Substitutions in a minibinder against a TetR family regulator

The target was a TetR family transcriptional regulator from Thermoactinomycetaceae.

Target sequence: MTKHQERSSITLRKIKDAGLCLFARHGYHATSIDEIMREAGYTKGAFYGHFKSKEELFLAIMDERMLKHQTEIMDSFWVHEDDGLKTVSHHLEYILQQAQDDSWASIYFEFLANTRRNPEVQKKLAYMYSKWREFVIGFFQSLQDKGLIQINMDIQLLSATVIALFDGFNIQSYVDPNEDSRKHIQIISHLLGVTP

Starting binder: MISEEMVKELKKEVDIMLSDVPPDNLKELKEQYDRYKKALEELLALLEEAPKNGEGGSPLSFALNFMINRLETAIYKAEIKIENQ

Predicted starting complex, target first:
Amino acid sequence: MTKHQERSSITLRKIKDAGLCLFARHGYHATSIDEIMREAGYTKGAFYGHFKSKEELFLAIMDERMLKHQTEIMDSFWVHEDDGLKTVSHHLEYILQQAQDDSWASIYFEFLANTRRNPEVQKKLAYMYSKWREFVIGFFQSLQDKGLIQINMDIQLLSATVIALFDGFNIQSYVDPNEDSRKHIQIISHLLGVTP
Amino acid sequence: MISEEMVKELKKEVDIMLSDVPPDNLKELKEQYDRYKKALEELLALLEEAPKNGEGGSPLSFALNFMINRLETAIYKAEIKIENQ
Repeated sequence: MTKHQERSSITLRKIKDAGLCLFARHGYHATSIDEIMREAGYTKGAFYGHFKSKEELFLAIMDERMLKHQTEIMDSFWVHEDDGLKTVSHHLEYILQQAQDDSWASIYFEFLANTRRNPEVQKKLAYMYSKWREFVIGFFQSLQDKGLIQINMDIQLLSATVIALFDGFNIQSYVDPNEDSRKHIQIISHLLGVTP
Repeated sequence: MISEEMVKELKKEVDIMLSDVPPDNLKELKEQYDRYKKALEELLALLEEAPKNGEGGSPLSFALNFMINRLETAIYKAEIKIENQ
């Protein structure tokens, strides 16, 4: 990696971190590019060197979070597997916890509401969802091939359904702080046919 | 023979290749990503030709598919940037 590439990577990370921080603090809609760049310590011109819009920044933050979660799940897969229930429960709990970190769920739902009439954003979101579905399918297939779960239904449909259930859990937990989403992990584990 | 160590090294190479800042020559970069993706697809095909024996699937296949999907995403992003130039 060249020194130019190193400085660009640091700048990009600082812009993403500032964006996420301010979106969590002030809301997506109320946060301006000027505020983000002031928080990151760079000029507004530096923003346009990386992104053409605030929407593009948010999608980059989302992509980075998805990659981080996928990488952590993948890396845990190299570690020995003791117990199917424990393994599945840990991964599901991890995913639920990440949605609550940095107020992510609330920012994400606000973003969707603010961009519902933007077909370019919707196309990119649909692509990102398809990639997340492919990952979840591969993950469940790998657990099944290891004998940790046993799926008795269409794996593609089940994977998409599990993703949809997590979105629903996040909405309910956002609305009702007394909702314990961990109870729903038991149902998902049952649907996956977790083996002892 | 495809090993866990080989796949971990390939993952490091993919991580380096997909650094956050794209270089100036997007067309050449896209071609590089596509060549690497095709090489990974060939390795995956070889791995999946091996007989399954009920000991479960290979985490190697999951990891190779993950890398392929990352390269597909990078190609998609490069195509969008080329269209916008």

All structures and effects described here were predicted by computation, and none was measured.

Candidate 1. K11→T and G57→N together left predicted binding essentially unchanged. In the binder's first helix, K11 had only grazed target T71 and D75, and threonine found no steady partner. Loop residue 57 went from brushing target D145 to packing against Q141, while binder P59 lost target K146. The starting design remained the parent.

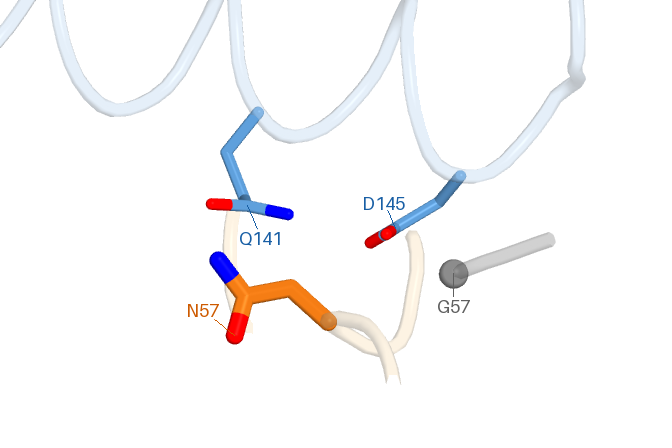
G57→N near target Q141 and D145, with the old side chain in gray, the new one in orange and target residues in blue. Only one of the repeated predictions is pictured each time, with dashes for its possible hydrogen bonds; some don't hold up in repeat predictions, and the text doesn't count them.

Candidate 2. With K77→N, predicted binding improved. This position in the binder's third helix traded a salt bridge with target D63 for a hydrogen bond to target K124. A neutral amide may suit a spot within reach of a target lysine better than another positive charge does. Binder V21 also gained a backbone hydrogen bond to target Q5. This candidate became the parent.

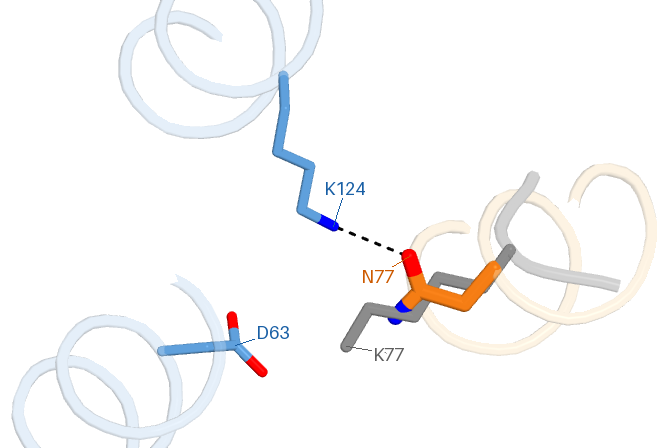
K77→N with target D63 and K124.

Candidate 3. The modelled interaction became much weaker with F66→I and N84→D. In the third helix, F66 had packed against target L67, Q70, M74 and F135; the smaller isoleucine kept only M74 and F135. D84 formed a salt bridge with target K52, while binder V21 lost target Q5 and S8. Removing the ring plausibly cost more than the new charge pair supplied, though the substitutions were not tested separately. Neither was kept.

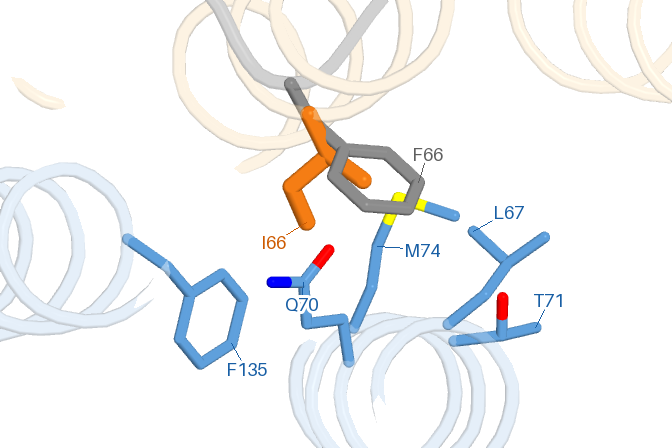
F66→I with target L67, Q70, T71, M74 and F135.

Candidate 4. D20→N with F62→V came out far behind in the prediction. Loop residue 20 stayed against target Q5. In the third helix, F62 had occupied a largely hydrophobic patch of target M74, F77, F135, G138, F139 and S142, and valine no longer reached F135, G138 or F139. An underfilled patch seemed the likelier cause, and the parent was retained.

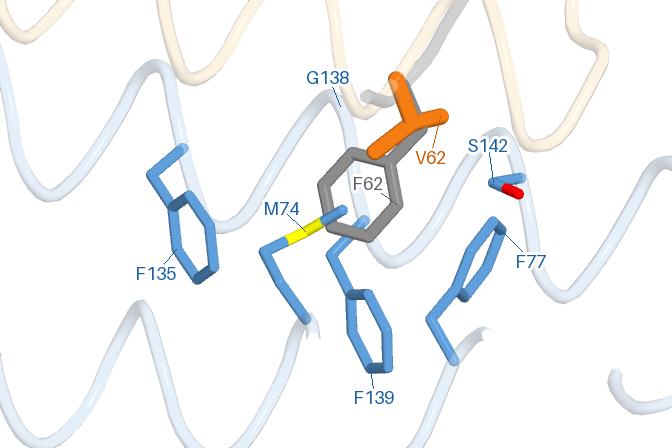
F62→V with target M74, F77, F135, G138, F139 and S142.

Candidate 5. Combining F62→M and R70→M reduced predicted binding. M62 lost target F135 and G138, perhaps because a flexible chain covers this surface less fully than a flat ring. Binder residue 70, also in the third helix, still packed on target L67, but binder T73 lost target Y127. Either substitution could have contributed, and both were dropped.

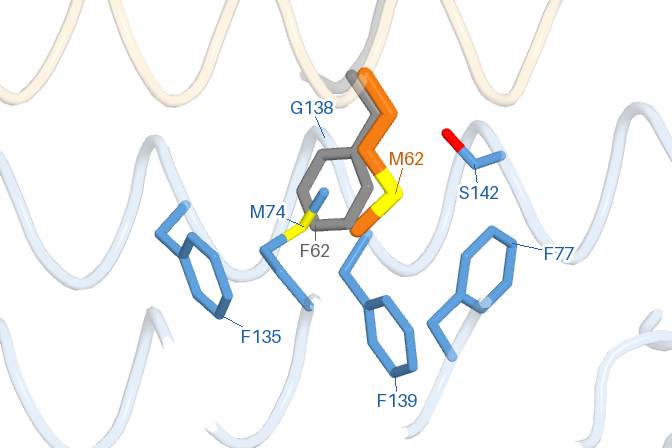
F62→M with target M74, F77, F135, G138, F139 and S142.

Candidate 6. The predicted effect of E4→K and P59→I was positive. Both positions kept their partners: binder residue 4, in the first helix, lay against target W78, and residue 59, early in the third, against target F77 and W78. Isoleucine may fit these aromatic rings better, and lysine may suit the nearby acidic target E81, but the contacts did not explain the gain. Both passed into the new parent.

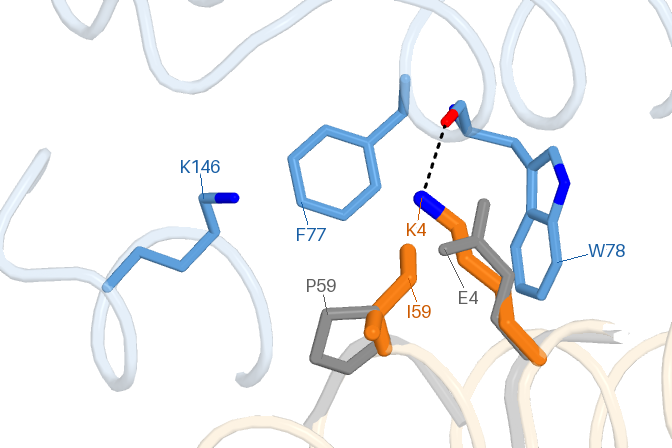
P59→I and E4→K with target F77, W78 and K146.

Candidate 7. On its own, R70→L weakened the modelled interaction. Leucine packed on target L67 as arginine had, but binder F66 lost its contact with that residue. Hydrophobic packing alone was apparently insufficient here, and arginine's length or charge may matter. This also suggested that R70→M could have contributed in candidate 5. Arginine stayed.

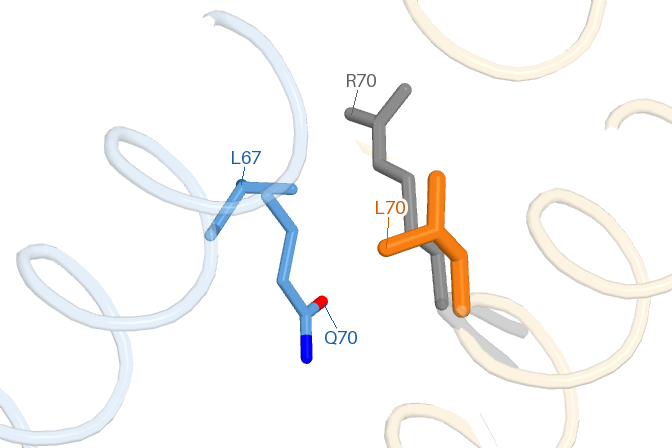
R70→L with target L67 and Q70.

Candidate 8. N69→L and N84→Q made no appreciable difference to predicted binding. In the third helix, N69 had packed on target K131 and hydrogen-bonded to its backbone; leucine packed on E134 and F135 instead. Near the binder's C-terminus, residue 84 exchanged target K52 for a hydrogen bond to E56, which also formed a salt bridge with binder K81. Gains and losses may have balanced, and the parent stood.

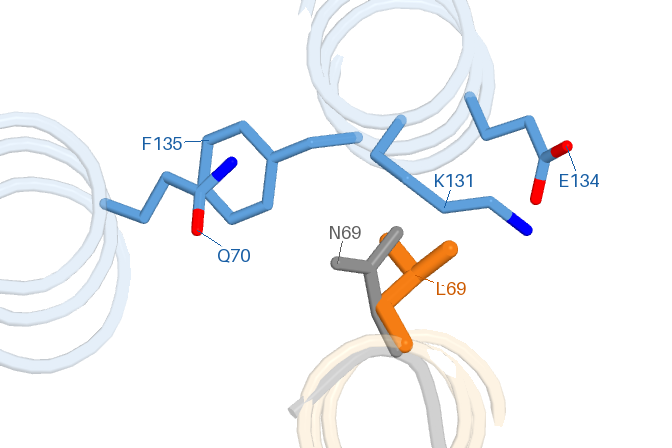
N69→L with target Q70, K131, E134 and F135.

Candidate 9. V7→N together with N69→M was expected to hurt binding. M69 packed on target K131, E134 and F135 but lacked the backbone hydrogen bond. N7 put a polar amide against target W78, where valine had offered a nonpolar surface. Since candidate 8 had tolerated losing that hydrogen bond, suspicion fell more on V7→N, although methionine could not be excluded. Neither was carried forward.

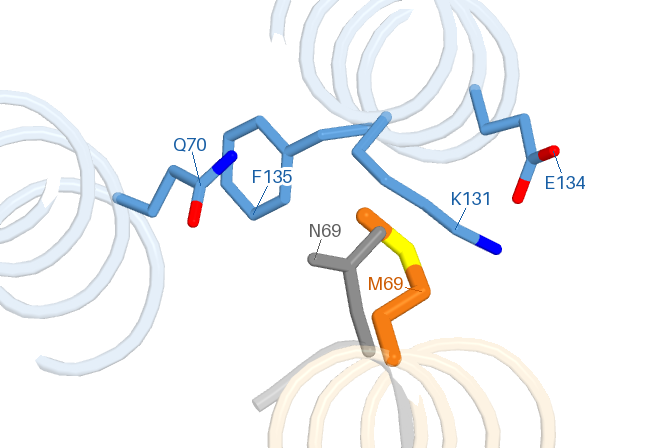
N69→M with target Q70, K131, E134 and F135.

Candidate 10. Predicted binding fell sharply with F62→M and Y76→K. This time M62 missed target F77 and S142. In the third helix, Y76 had packed on target K124 and Y127, whereas lysine kept only Y127 and may have been repelled by K124. Binder D20 and V21 lost contacts too. With both aromatic rings removed at once, the cost could not be apportioned. The pair was discarded.

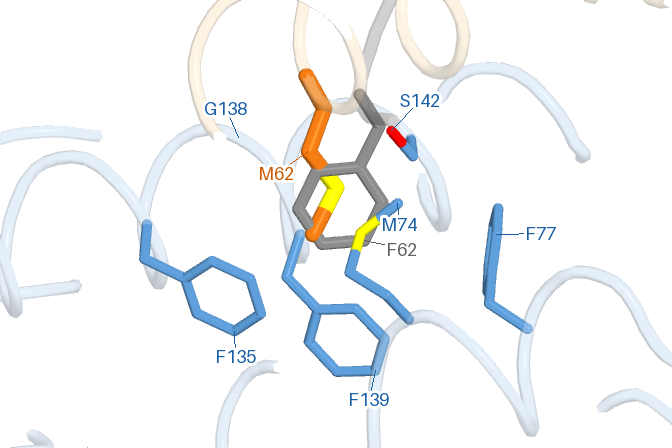
F62→M with target M74, F77, F135, G138, F139 and S142.

Candidate 11. V21→K had a negative predicted effect. Lysine preserved this loop position's packing on target S8, S9 and L12, but lost the backbone hydrogen bond to Q5 and brought a positive charge near target K16. Binder D20 also left Q5. Repulsion from this basic stretch of the target was a plausible cause, and valine was retained.

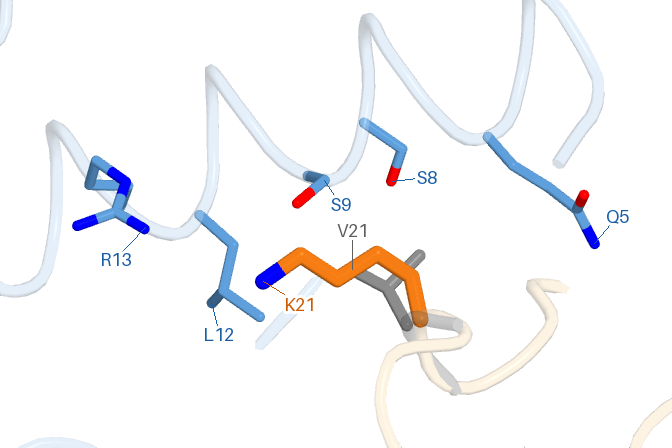
V21→K with target Q5, S8, S9, L12 and R13.

Candidate 12. K11→Q and D15→L came out ahead in the prediction. In the first helix, Q11 hydrogen-bonded to target W78, where lysine had merely brushed D75. D15 had lacked a steady partner, and leucine lightly touched target L67 and T71. Elsewhere, binder R70 gained a salt bridge with target D63, and binder K4 and K8 packed on target E81 and W78, respectively. The new hydrogen bond and the removal of an acid beside a nonpolar surface may both have helped. This became the parent.

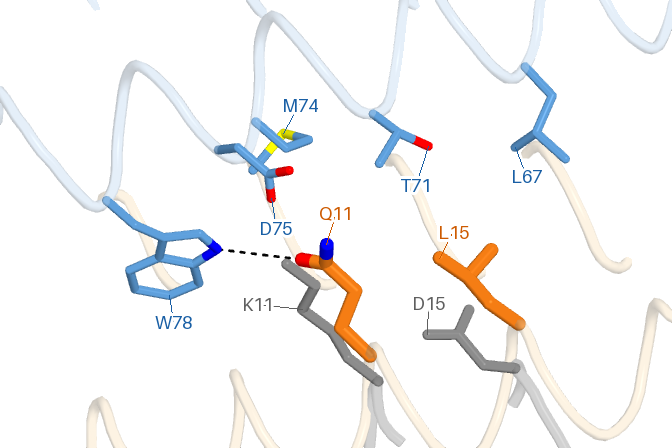
K11→Q and D15→L with target L67, T71, M74, D75 and W78.

Candidate 13. After G57→H, the modelled interaction was about as strong as before. Glycine had made no lasting contact, and histidine only skimmed target D145. As in candidate 1, this loop position seemed peripheral. The substitution was not adopted.

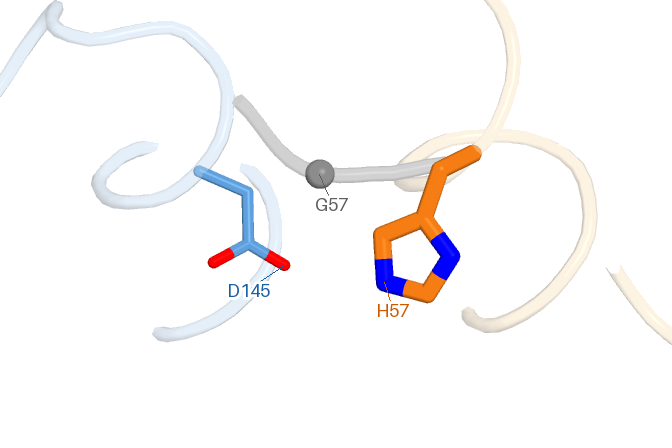
G57→H near target D145, with the old binder laid onto the new pose.

Candidate 14. E55→Y with L60→M was neutral in the prediction. Loop residue 55 had no steady partner in either form, and residue 60, in the third helix, stayed at the fringe of target W78. Binder D20 gained salt bridges with target R13 and K16 while binder V21 lost Q5, S8 and S9, possibly an even exchange. The parent was unchanged.

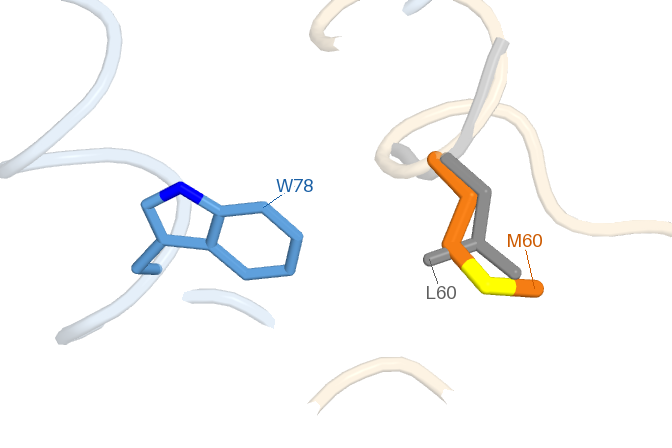
L60→M with target W78.

Candidate 15. V21→W and A63→W reduced predicted binding. The binder shifted on the target: W21 kept target L12 but left Q5, S8 and S9 for H50, F51, E56 and A60. In the third helix, binder residue 63 moved from target W78 to M74, and binder Q11 lost its hydrogen bond to W78. One or both tryptophans were probably too bulky for the original arrangement, and neither was kept.

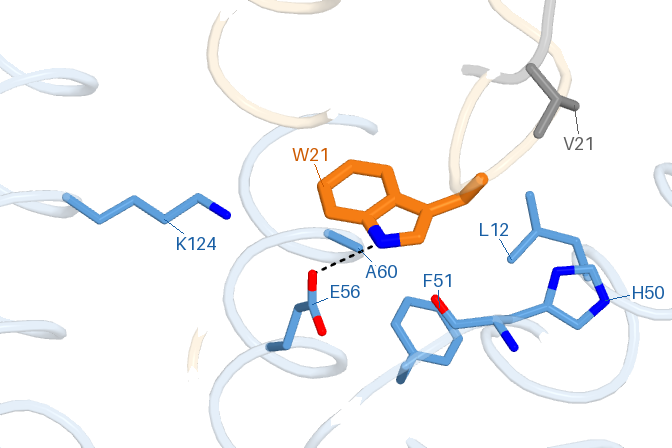
V21→W with target L12, H50, F51, E56, A60 and K124, with the old binder laid onto the new pose.

The best design overall was candidate 12, carrying E4→K, K11→Q, D15→L, P59→I and K77→N. Its predicted binding was greatly improved over the start, and its interface was modelled with confidence.

Final binder: MISKEMVKELQKEVLIMLSDVPPDNLKELKEQYDRYKKALEELLALLEEAPKNGEGGSILSFALNFMINRLETAIYNAEIKIENQ

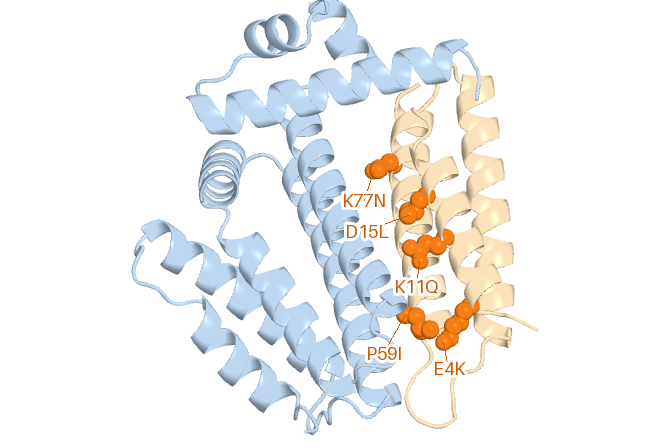
The final complex, with the target in pale blue, the binder in pale orange and side chains that differ from the start as orange spheres.

The predictions favored aromatic residues along the binder's third helix: F62 and F66 on the hydrophobic surface around target M74 and F135, and Y76 against target Y127. Every candidate that replaced one fell behind, although each carried a second substitution. Around target W78, they favored modest nonpolar side chains at binder positions 7, 59 and 63, with Q11 providing a hydrogen bond and K4 a salt bridge to target E81.

Single substitutions gave the clearest preferences: asparagine over lysine at binder position 77, near target K124; arginine over leucine at 70, beside target D63 and L67; and valine over lysine at 21, against target S8, S9 and L12. Binder positions 55, 57 and 60 tolerated change without benefit. The predictions argued against trimming the aromatic core, placing positive charge near target K16 or K124, and crowding positions 21 and 63 with large rings.